# Side-chain replacements in an antibody Fv directed at a PilZ domain protein

A tyrosine sits beside a proline in a short loop between two strands of the target, a PilZ domain-containing protein from *Sphingomonas*. The binder examined against this surface is an antibody Fv.

Target sequence: MSVQPIDAHEQRANLRLTLHAEGRLSEPYAGQHGIELLDISSTGARISTYRRFHTGQTLYLTVDQLRSIKCEVRWSRPGEVGVAFERPLHVAILEHLAAAHRT

Starting design: VH: EVQLVQSGAEVKKPGSSVKVSCKASGYTSNDFNISWVRQAPGQGLEWMGVIATIFNVTNYAQKFQGRVTITADESTSTAYMELSSLRSEDTAVYYCARTDGTSKGPFDYWGQGTLVTVSS VL: NFMLTQPHSVSESPGKTVTISCTRSSGSIGDDPVQWYQQRPGSAPTTVIYENSKRPSGVPDRFSGSIDSSSNSASLTISGLKTEDEADYYCQSYDSKNQQWVFGGGTKLTVL

Co-folded model of the target and the binder:
């Protein structure tokens, strides 16, 4: 511990891409819902939706032609849901979304 | 029109496995889910599990977790349910049923049912 | 998962009205849509009510469904009973938390 304090070496490498991308959010056995992706990072997303979901619920996020992304609901409130991805997104996915959806 | 046609009745010995098929025919969208529901003689409907074919993911009732496997072959429009380690209380009619993949019900199409008899 | 509890049997005379209850054990009955199925002997179930109160095409308007938050239950009401209504009836809902379907235990309706 004395050799390398954790706080001194922490780097903020997780970029959060702010966007307004149309997508779909799927309850895998009970329907798909059109949504708007508000921001996304390698570990999660904030999504605009009229639907309410349960904390811990498994959903699938689809944006563009990308393969569906398995995620878990972290919080849900009127108009908005926050999700965490099961596995961090590969940086190439974030680069694709940045190129397709930023001005 | 959508039809679900199941494989024929089977007689099995305890400890063996059974695999029941469910073939969908007729024009439908390709966004659908197949559930398996069983009914022992004189008993109620019991949901066993579901496959969401678009995502190729399954979910099973806890009672059957570890004994049931649900699969689908999209090229043949056929779902399968395999139940292992059969016991006499597994004697039942097994139904496949599908729901519109955009809703939380109802089960709008049912197969004709497959009687599985487990006897020693 | 929650459970859906139905009476084992109900009976009533032709022309009368019967109500079959379906009580949800945990969570709110209003959180997830309730379906009702009719099953005659030897046949697969058929839908008579979906989304709490809607009828599929071809189901007579004497079949109705409702939910009641105070008793945490759903009801299937059949008015003007006919002998052809004699069947087993099941309620069903979806457990969104566990992503599983739940059936009630079923009710045998006898029309005397």
């Amino acid at each position: 511990m004395s050799v390398q304090p954790i706080d001194a070496h922490e780097q903020r490498a997780n970029l959060r891409l702010t966007l307004h991308a149309e997508g779909r959010l799927s309850e895998p056995y009970a329907g798909q819902h059109g949504i708007e992706l508000l921001d996304i990072s390698s570990t999660g997303a904030r999504i605009s939706t009229y639907r309410r979901f349960h904390t811990g619920q498994t959903l699938y996020l689809t944006v563009d032609q990308l393969r569906s992304i398995k995620c878990e609901v972290r919080w849900s409130r009127p108009g908005e849901v926050g999700v965490a991805f099961e596995r961090p997104l590969h940086v190439a996915i974030l680069e694709h979304l940045a190129a397709a959806h930023r001005t | 029109e959508v039809q679900l046609v199941q494989s024929g009745a089977e007689v099995k010995k305890p400890g063996s496995s059974v695999k029941v098929s469910c073939k969908a025919s007729g024009y439908t969208s390709n966004d659908f889910n197949i559930s398996w529901v069983r009914q022992a003689p004189g008993q109620g409907l019991e949901w066993m599990g579901v496959i969401a074919t678009i995502f190729n993911v399954t979910n099973y009732a806890q009672k059957f977790q570890g004994r049931v496997t649900i699969t689908a072959d999209e090229s043949t429009s056929t779902a399968y349910m395999e139940l292992s380690s059969l016991r006499s209380e597994d004697t039942a009619v097994y139904y496949c049923a599908r729901t519109d993949g955009t809703s939380k019900g109802p089960f709008d199409y049912w197969g004709q049912g497959t009687l599985v008899t487990v006897s020693s | 998962n929650f459970m859906l509890t139905q009476p084992h049997s109900v009976s009533e005379s032709p022309g009368k009205t019967v109500t079959i209850s379906c009580t949800r054990s945990s969570g709110s009955i209003g959180d997830d849509p309730v379906q009702w199925y009719q099953q005659r002997p030897g046949s697969a179930p058929t839908t008579v009510i979906y989304e709490n109160s809607k009828r599929p095409s071809g189901v007579p308007d004497r079949f109705s469904g409702s939910i009641d938050s105070s008793s945490n239950s759903a009801s299937l009401t059949i008015s003007g009973l006919k002998t052809e209504d004699e069947a087993d009836y099941y309620c069903q809902s979806y457990d969104s938390k566990n992503q599983q379907w739940v059936f009630g235990g079923g009710t045998k309706l006898t029309v005397l």

Every structure and binding effect described here is computed, not measured. Binder residues carry HC (heavy chain) or LC (light chain), and unprefixed residues belong to the target. Numbering is sequential along each chain, not by an antibody scheme.

## HC K104Y

Against the starting design, HC K104Y is computed to be strongly positive for binding. The lysine version has no dependable placement on the target. The CDR-H3 tyrosine hydrogen-bonds to E27 and R51 and lies against both, as well as A30 and G31. A neutral, polar ring plausibly suits these opposite charges better than a cation does. It is carried forward.

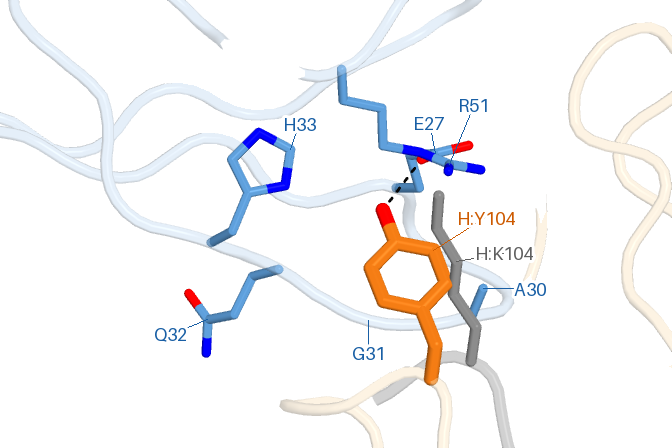
HC K104Y beside target E27 and R51, with the old side chain gray, the new one orange and target residues blue. Only one of the repeated predictions is pictured each time, with dashes for its possible hydrogen bonds; the discussion ignores those that don't recur across predictions.

## HC V50I, LC D32G and LC Y94R

These replacements likely make a much looser binder than the best design so far, with no reliable pose. Previously, HC V50 rests on Y29, LC Y94 on A30, and LC D32 pairs with R51. Removing that acid while adding an arginine may disfavor the approach to R51.

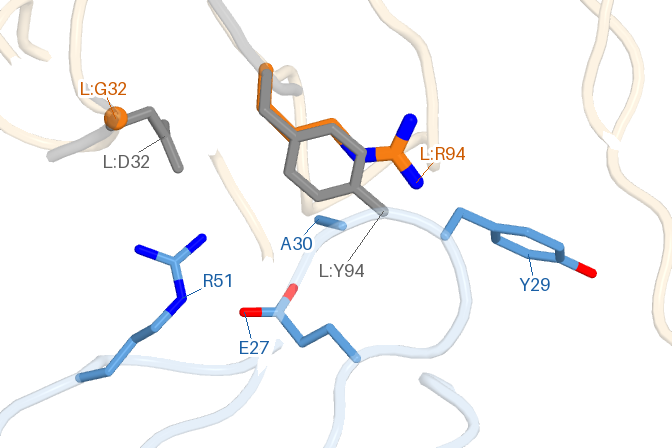
LC Y94R and D32G overlaid on the earlier pose, near target A30 and R51.

## HC N33S, T58A and Y104K

In this candidate, predicted recognition is far poorer. HC S33 and A58 keep hydrogen bonds to Y29. The restored lysine forms a salt bridge with E27 but sits near the like-charged R51, and the light chain loses its bonds to R51 and the Y29 backbone. The reversion is the likeliest cause, given the first candidate.

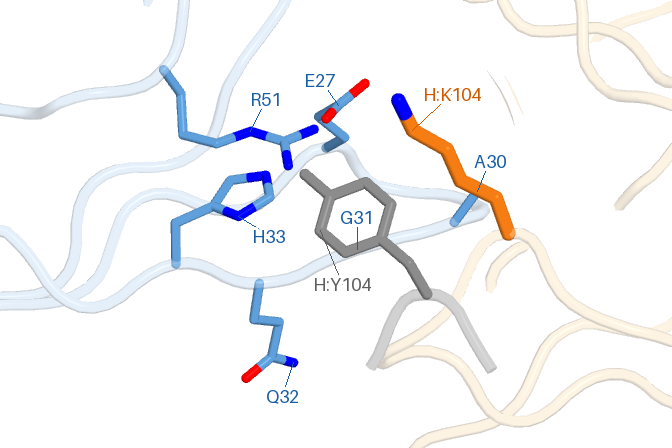
HC Y104K with target E27, A30 and R51.

## HC N33S, LC D32E and LC Q99E

The computed effect of this set is positive for binding. HC S33, in CDR-H1, gives up a bond to the P28 backbone but still holds Y29. LC E32 preserves the R51 salt bridge despite lying near E27, and LC E99 stays against Y29. Meanwhile HC F32 gains contact with S26, E27 and P28. No replacement can be credited alone, and all three are kept.

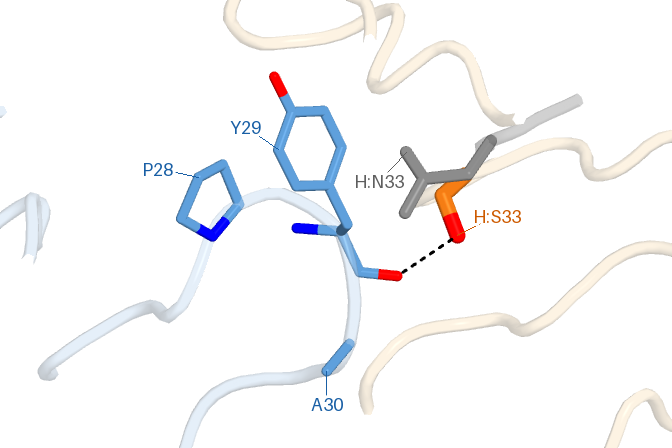
HC N33S beside target P28, Y29 and A30.

## HC F32S, HC A52M and LC E99I

Together these likely loosen binding greatly, and no convincing complex emerges. Serine removes a ring that spans the target from S26 to Q32. Methionine may crowd P28 and Y29 where alanine fits, while isoleucine replaces an acid alongside Y29.

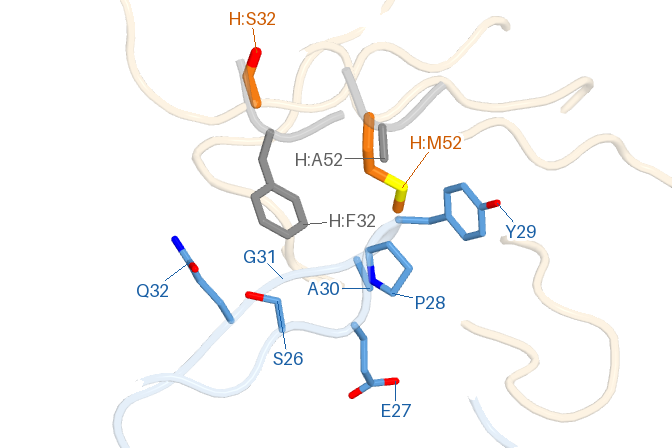
HC F32S and A52M overlaid on the earlier pose, along target S26 to Q32.

## HC V57W

With HC V57W alone, modelled recognition is far poorer. The CDR-H2 valine leans on Y29, whereas the tryptophan variant cannot be placed reliably. The indole is probably too bulky for this spot.

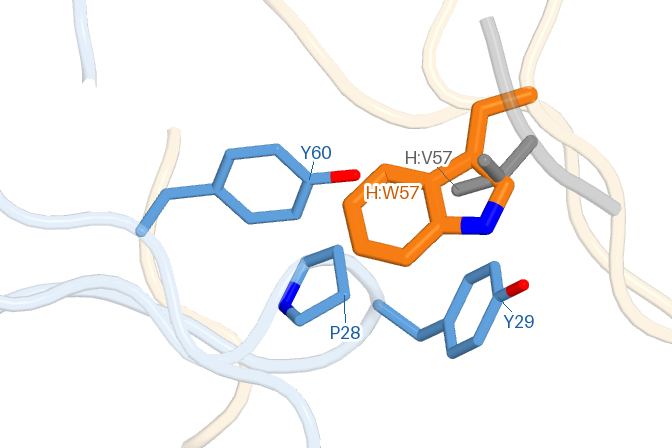
HC V57W overlaid on the earlier pose, near target P28, Y29 and Y60.

## HC F55I, G101H and Y104D

This combination is computed to be strongly negative, leaving the pose uncertain. It removes the HC F55 ring from S26, P28 and Y60, and alters a glycine whose backbone bonds to that of Q32. Aspartate also sacrifices the broad surface of HC Y104 and may repel E27.

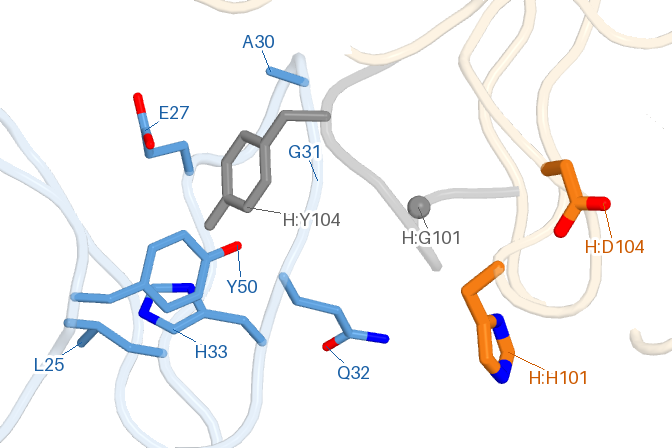
HC Y104D and G101H overlaid on the earlier pose, near target E27, Q32 and H33.

## HC A52V, F55H, G101Y and Y104F

These four likely give a much looser binder. HC H55 and Y101 both make new hydrogen bonds to S26, but HC V52 only grazes P28 and Y29, and HC F104 lacks the tyrosine's bonds to G31 and H33. HC F32 also leaves S26, E27 and P28. The added bonds apparently fail to compensate.

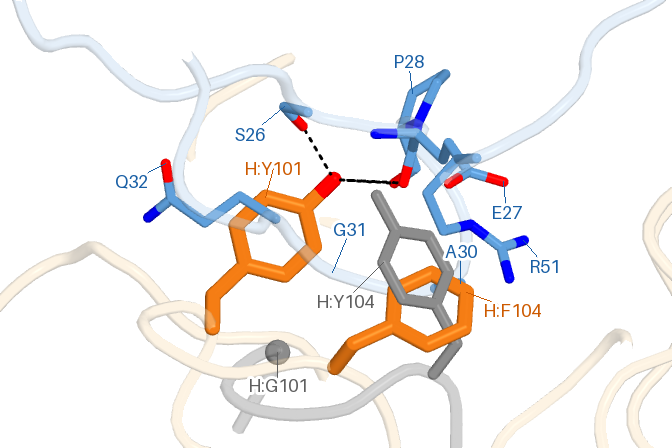
HC Y104F and G101Y with target S26, E27, Q32 and R51.

## HC S33G, HC F55L and LC E32D

Here predicted recognition is far poorer, with no settled arrangement. Glycine removes the side chain that meets Y29, leucine replaces the flat ring against P28 and Y60, and aspartate shortens the partner of R51. Since aspartate forms that salt bridge in an earlier design, the HC changes are more suspect.

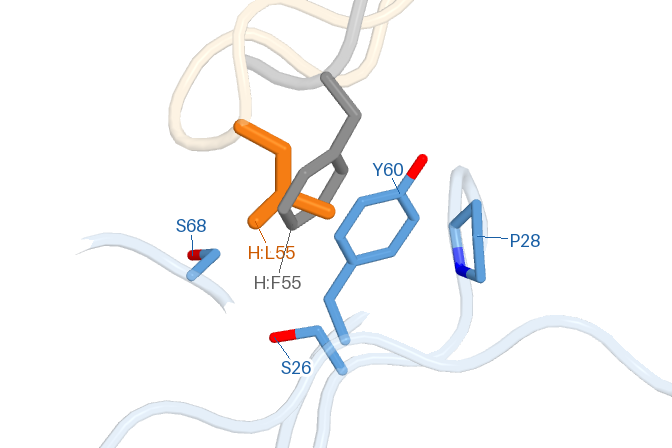
HC F55L with target S26, P28 and Y60.

## HC T102D

Against the best design so far, HC T102D is computed to be negative for binding. Threonine merely brushes Q32, and aspartate brushes R24 instead. The cost may be indirect, since HC F32 loses contact with S26 and Q32.

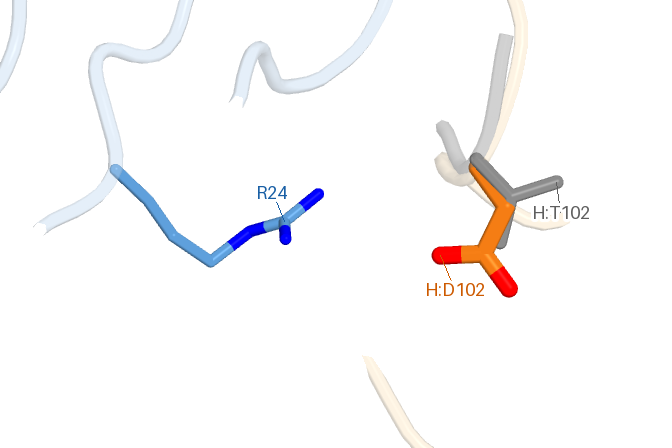
HC T102D near target R24.

## HC D31N, N56D, V57E and T102D

This set likely makes a tighter binder, and all four are carried forward. Where valine meets only Y29, HC E57 also reaches P28, hydrogen-bonds to Y60 and forms a salt bridge with K70. A slender chain with a charged tip seems to fit where tryptophan does not. HC D102, unfavorable alone, now bonds to Q32, suggesting dependence on context. HC N31 only skims Q32, and HC D56 makes no lasting contact.

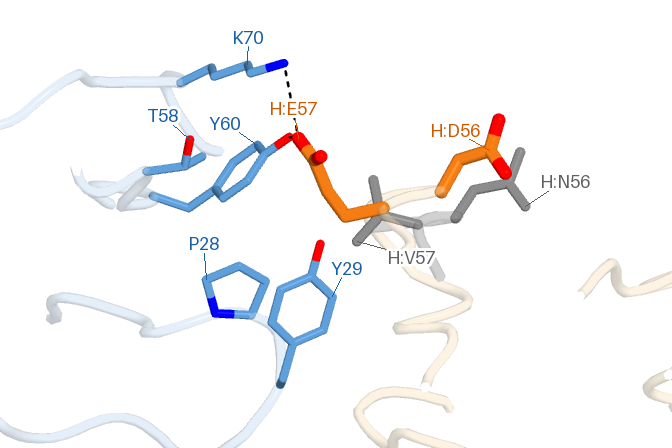
HC V57E and N56D near target Y29, Y60 and K70.

## HC N59P, HC S103T and LC E99D

Recognition is expected to be far poorer in this variant, which has no trustworthy pose. Beforehand, HC N59 and LC E99 both contact Y29, while HC S103 scarcely meets the target. Proline may distort the CDR-H2 backbone, though its effect is not isolated.

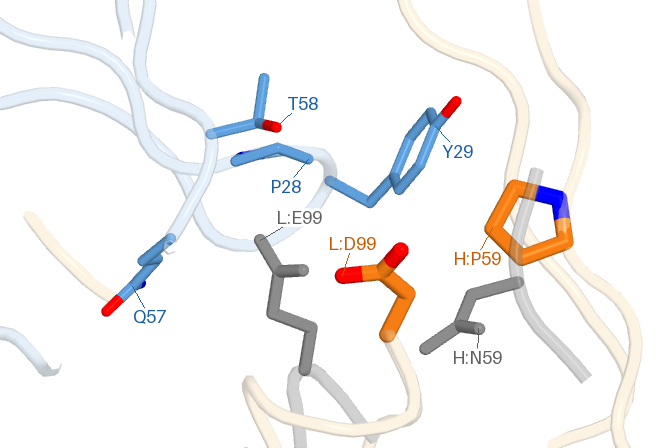
LC E99D and HC N59P near target Y29 and Q57.

## HC T53P, LC K97R and LC W101F

The computed result is positive for binding, and all three are retained. In CDR-L3, arginine adds a hydrogen bond to H54, which lysine only rests against. Phenylalanine trades the tryptophan's A30 contact and its bond to the Y29 backbone for direct packing against Y29. HC position 53 has no steady contact either way, so any contribution is presumably conformational.

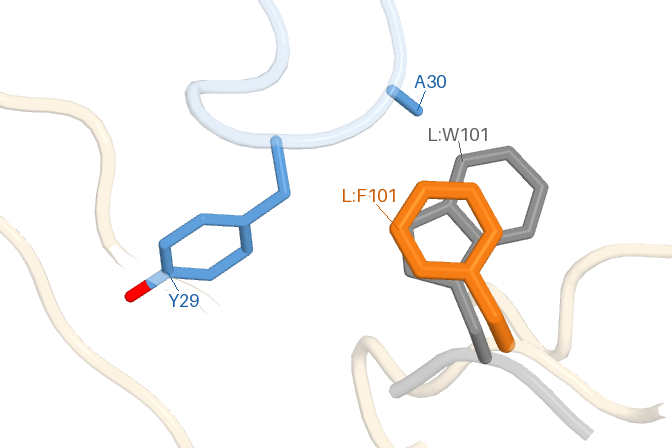
LC W101F beside target Y29 and A30.

## HC E57L, HC N59Y and LC F101I

These likely make the binder much looser, and its placement becomes doubtful. All three original residues contact Y29. Leucine cannot reproduce the polar links to Y60 and K70, and the other two may misshape the space around Y29.

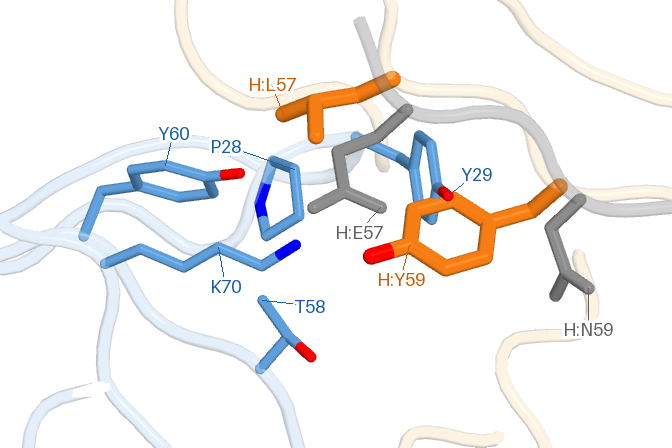
HC E57L and N59Y overlaid on the earlier pose, near target Y29, Y60 and K70.

## HC T99I

In the HC T99I variant, predicted recognition is essentially unchanged. Threonine lightly touches Y29, and isoleucine touches Y29 and A30 just as lightly. The position seems peripheral, and the replacement is not kept.

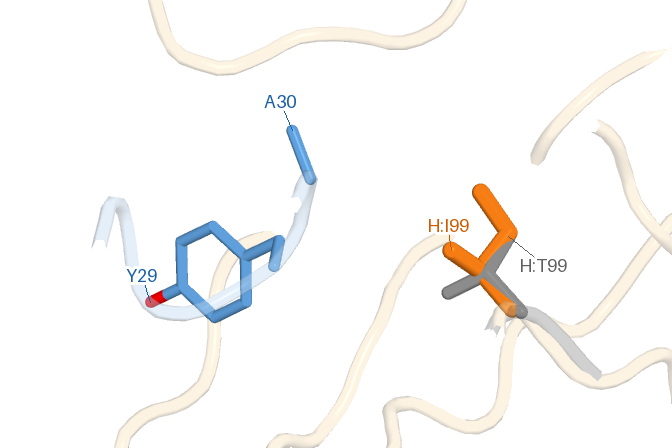
HC T99I near target Y29 and A30.

## HC S33K, HC Y104F and LC E99D

This candidate is computed to be strongly negative. HC K33 bonds to the E27 and A30 backbones instead of that of Y29, while LC D99 still meets Y29. HC F104 loses the hydrogen bonds to E27, H33 and R51 and some packing, which again suggests that the hydroxyl matters.

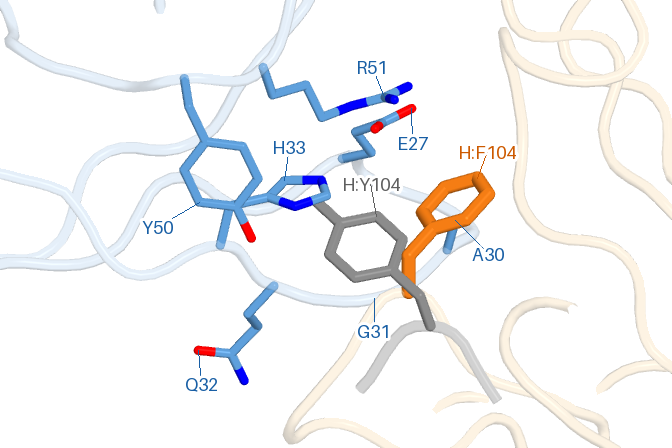
HC Y104F with target E27, H33 and R51.

## HC F32Y, S33N, F55Y and S103G

These replacements likely yield a looser binder. HC position 32 stays off the target, and HC N33 keeps the Y29 bond. HC Y55 gains a bond to S26 but loses the backbone bond to Y60. HC G103 bonds to the G31 backbone, while the Q32 backbone switches partner from HC G101 to D102 and LC F101 leaves Y29. These exchanges do not clearly explain the decline.

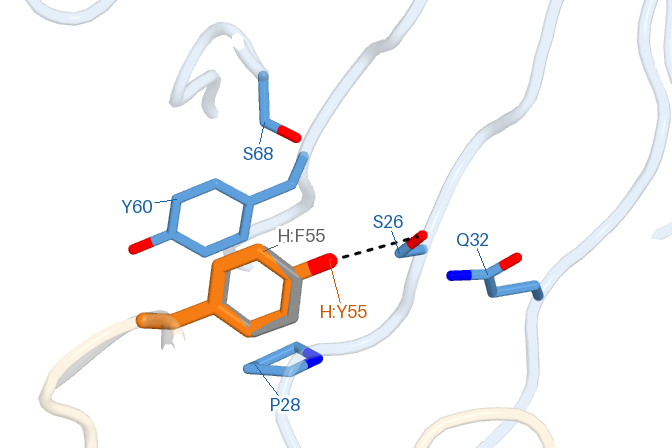
HC F55Y with target S26, P28 and Y60.

## What the target asks of a binder

The best design overall is the candidate that adds HC T53P, LC K97R and LC W101F. It is predicted to bind far better than the start, with a confidently modelled interface.

Final design: VH: EVQLVQSGAEVKKPGSSVKVSCKASGYTSNNFSISWVRQAPGQGLEWMGVIAPIFDETNYAQKFQGRVTITADESTSTAYMELSSLRSEDTAVYYCARTDGDSYGPFDYWGQGTLVTVSS VL: NFMLTQPHSVSESPGKTVTISCTRSSGSIGDEPVQWYQQRPGSAPTTVIYENSKRPSGVPDRFSGSIDSSSNSASLTISGLKTEDEADYYCQSYDSRNEQFVFGGGTKLTVL

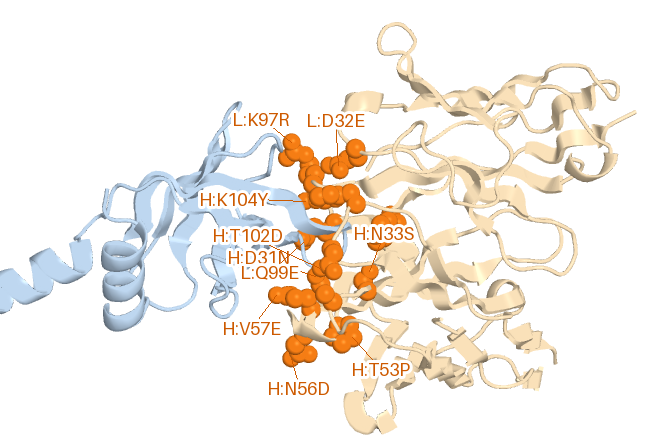
The final complex, with the target pale blue, the binder pale orange and side chains that differ from the start as orange spheres.

The predictions favor enclosing P28 and Y29 with compact residues at HC 33, 50, 52 and 59, phenylalanines at HC 55 and LC 101, and glutamate at LC 99. They favor tyrosine at HC 104 for E27, H33 and R51, glutamate at HC 57 for Y60 and K70, an acid at LC 32 for R51, and arginine at LC 97 for H54. Backbone bonds from HC T58 to Y29 and HC G101 to Q32 support this arrangement.

The clearest residues to avoid are tryptophan at HC 57 and lysine at HC 104. Less directly, combined replacements argue against losing the HC Y104 hydroxyl, removing the acids that face R51 and K70, or crowding Y29.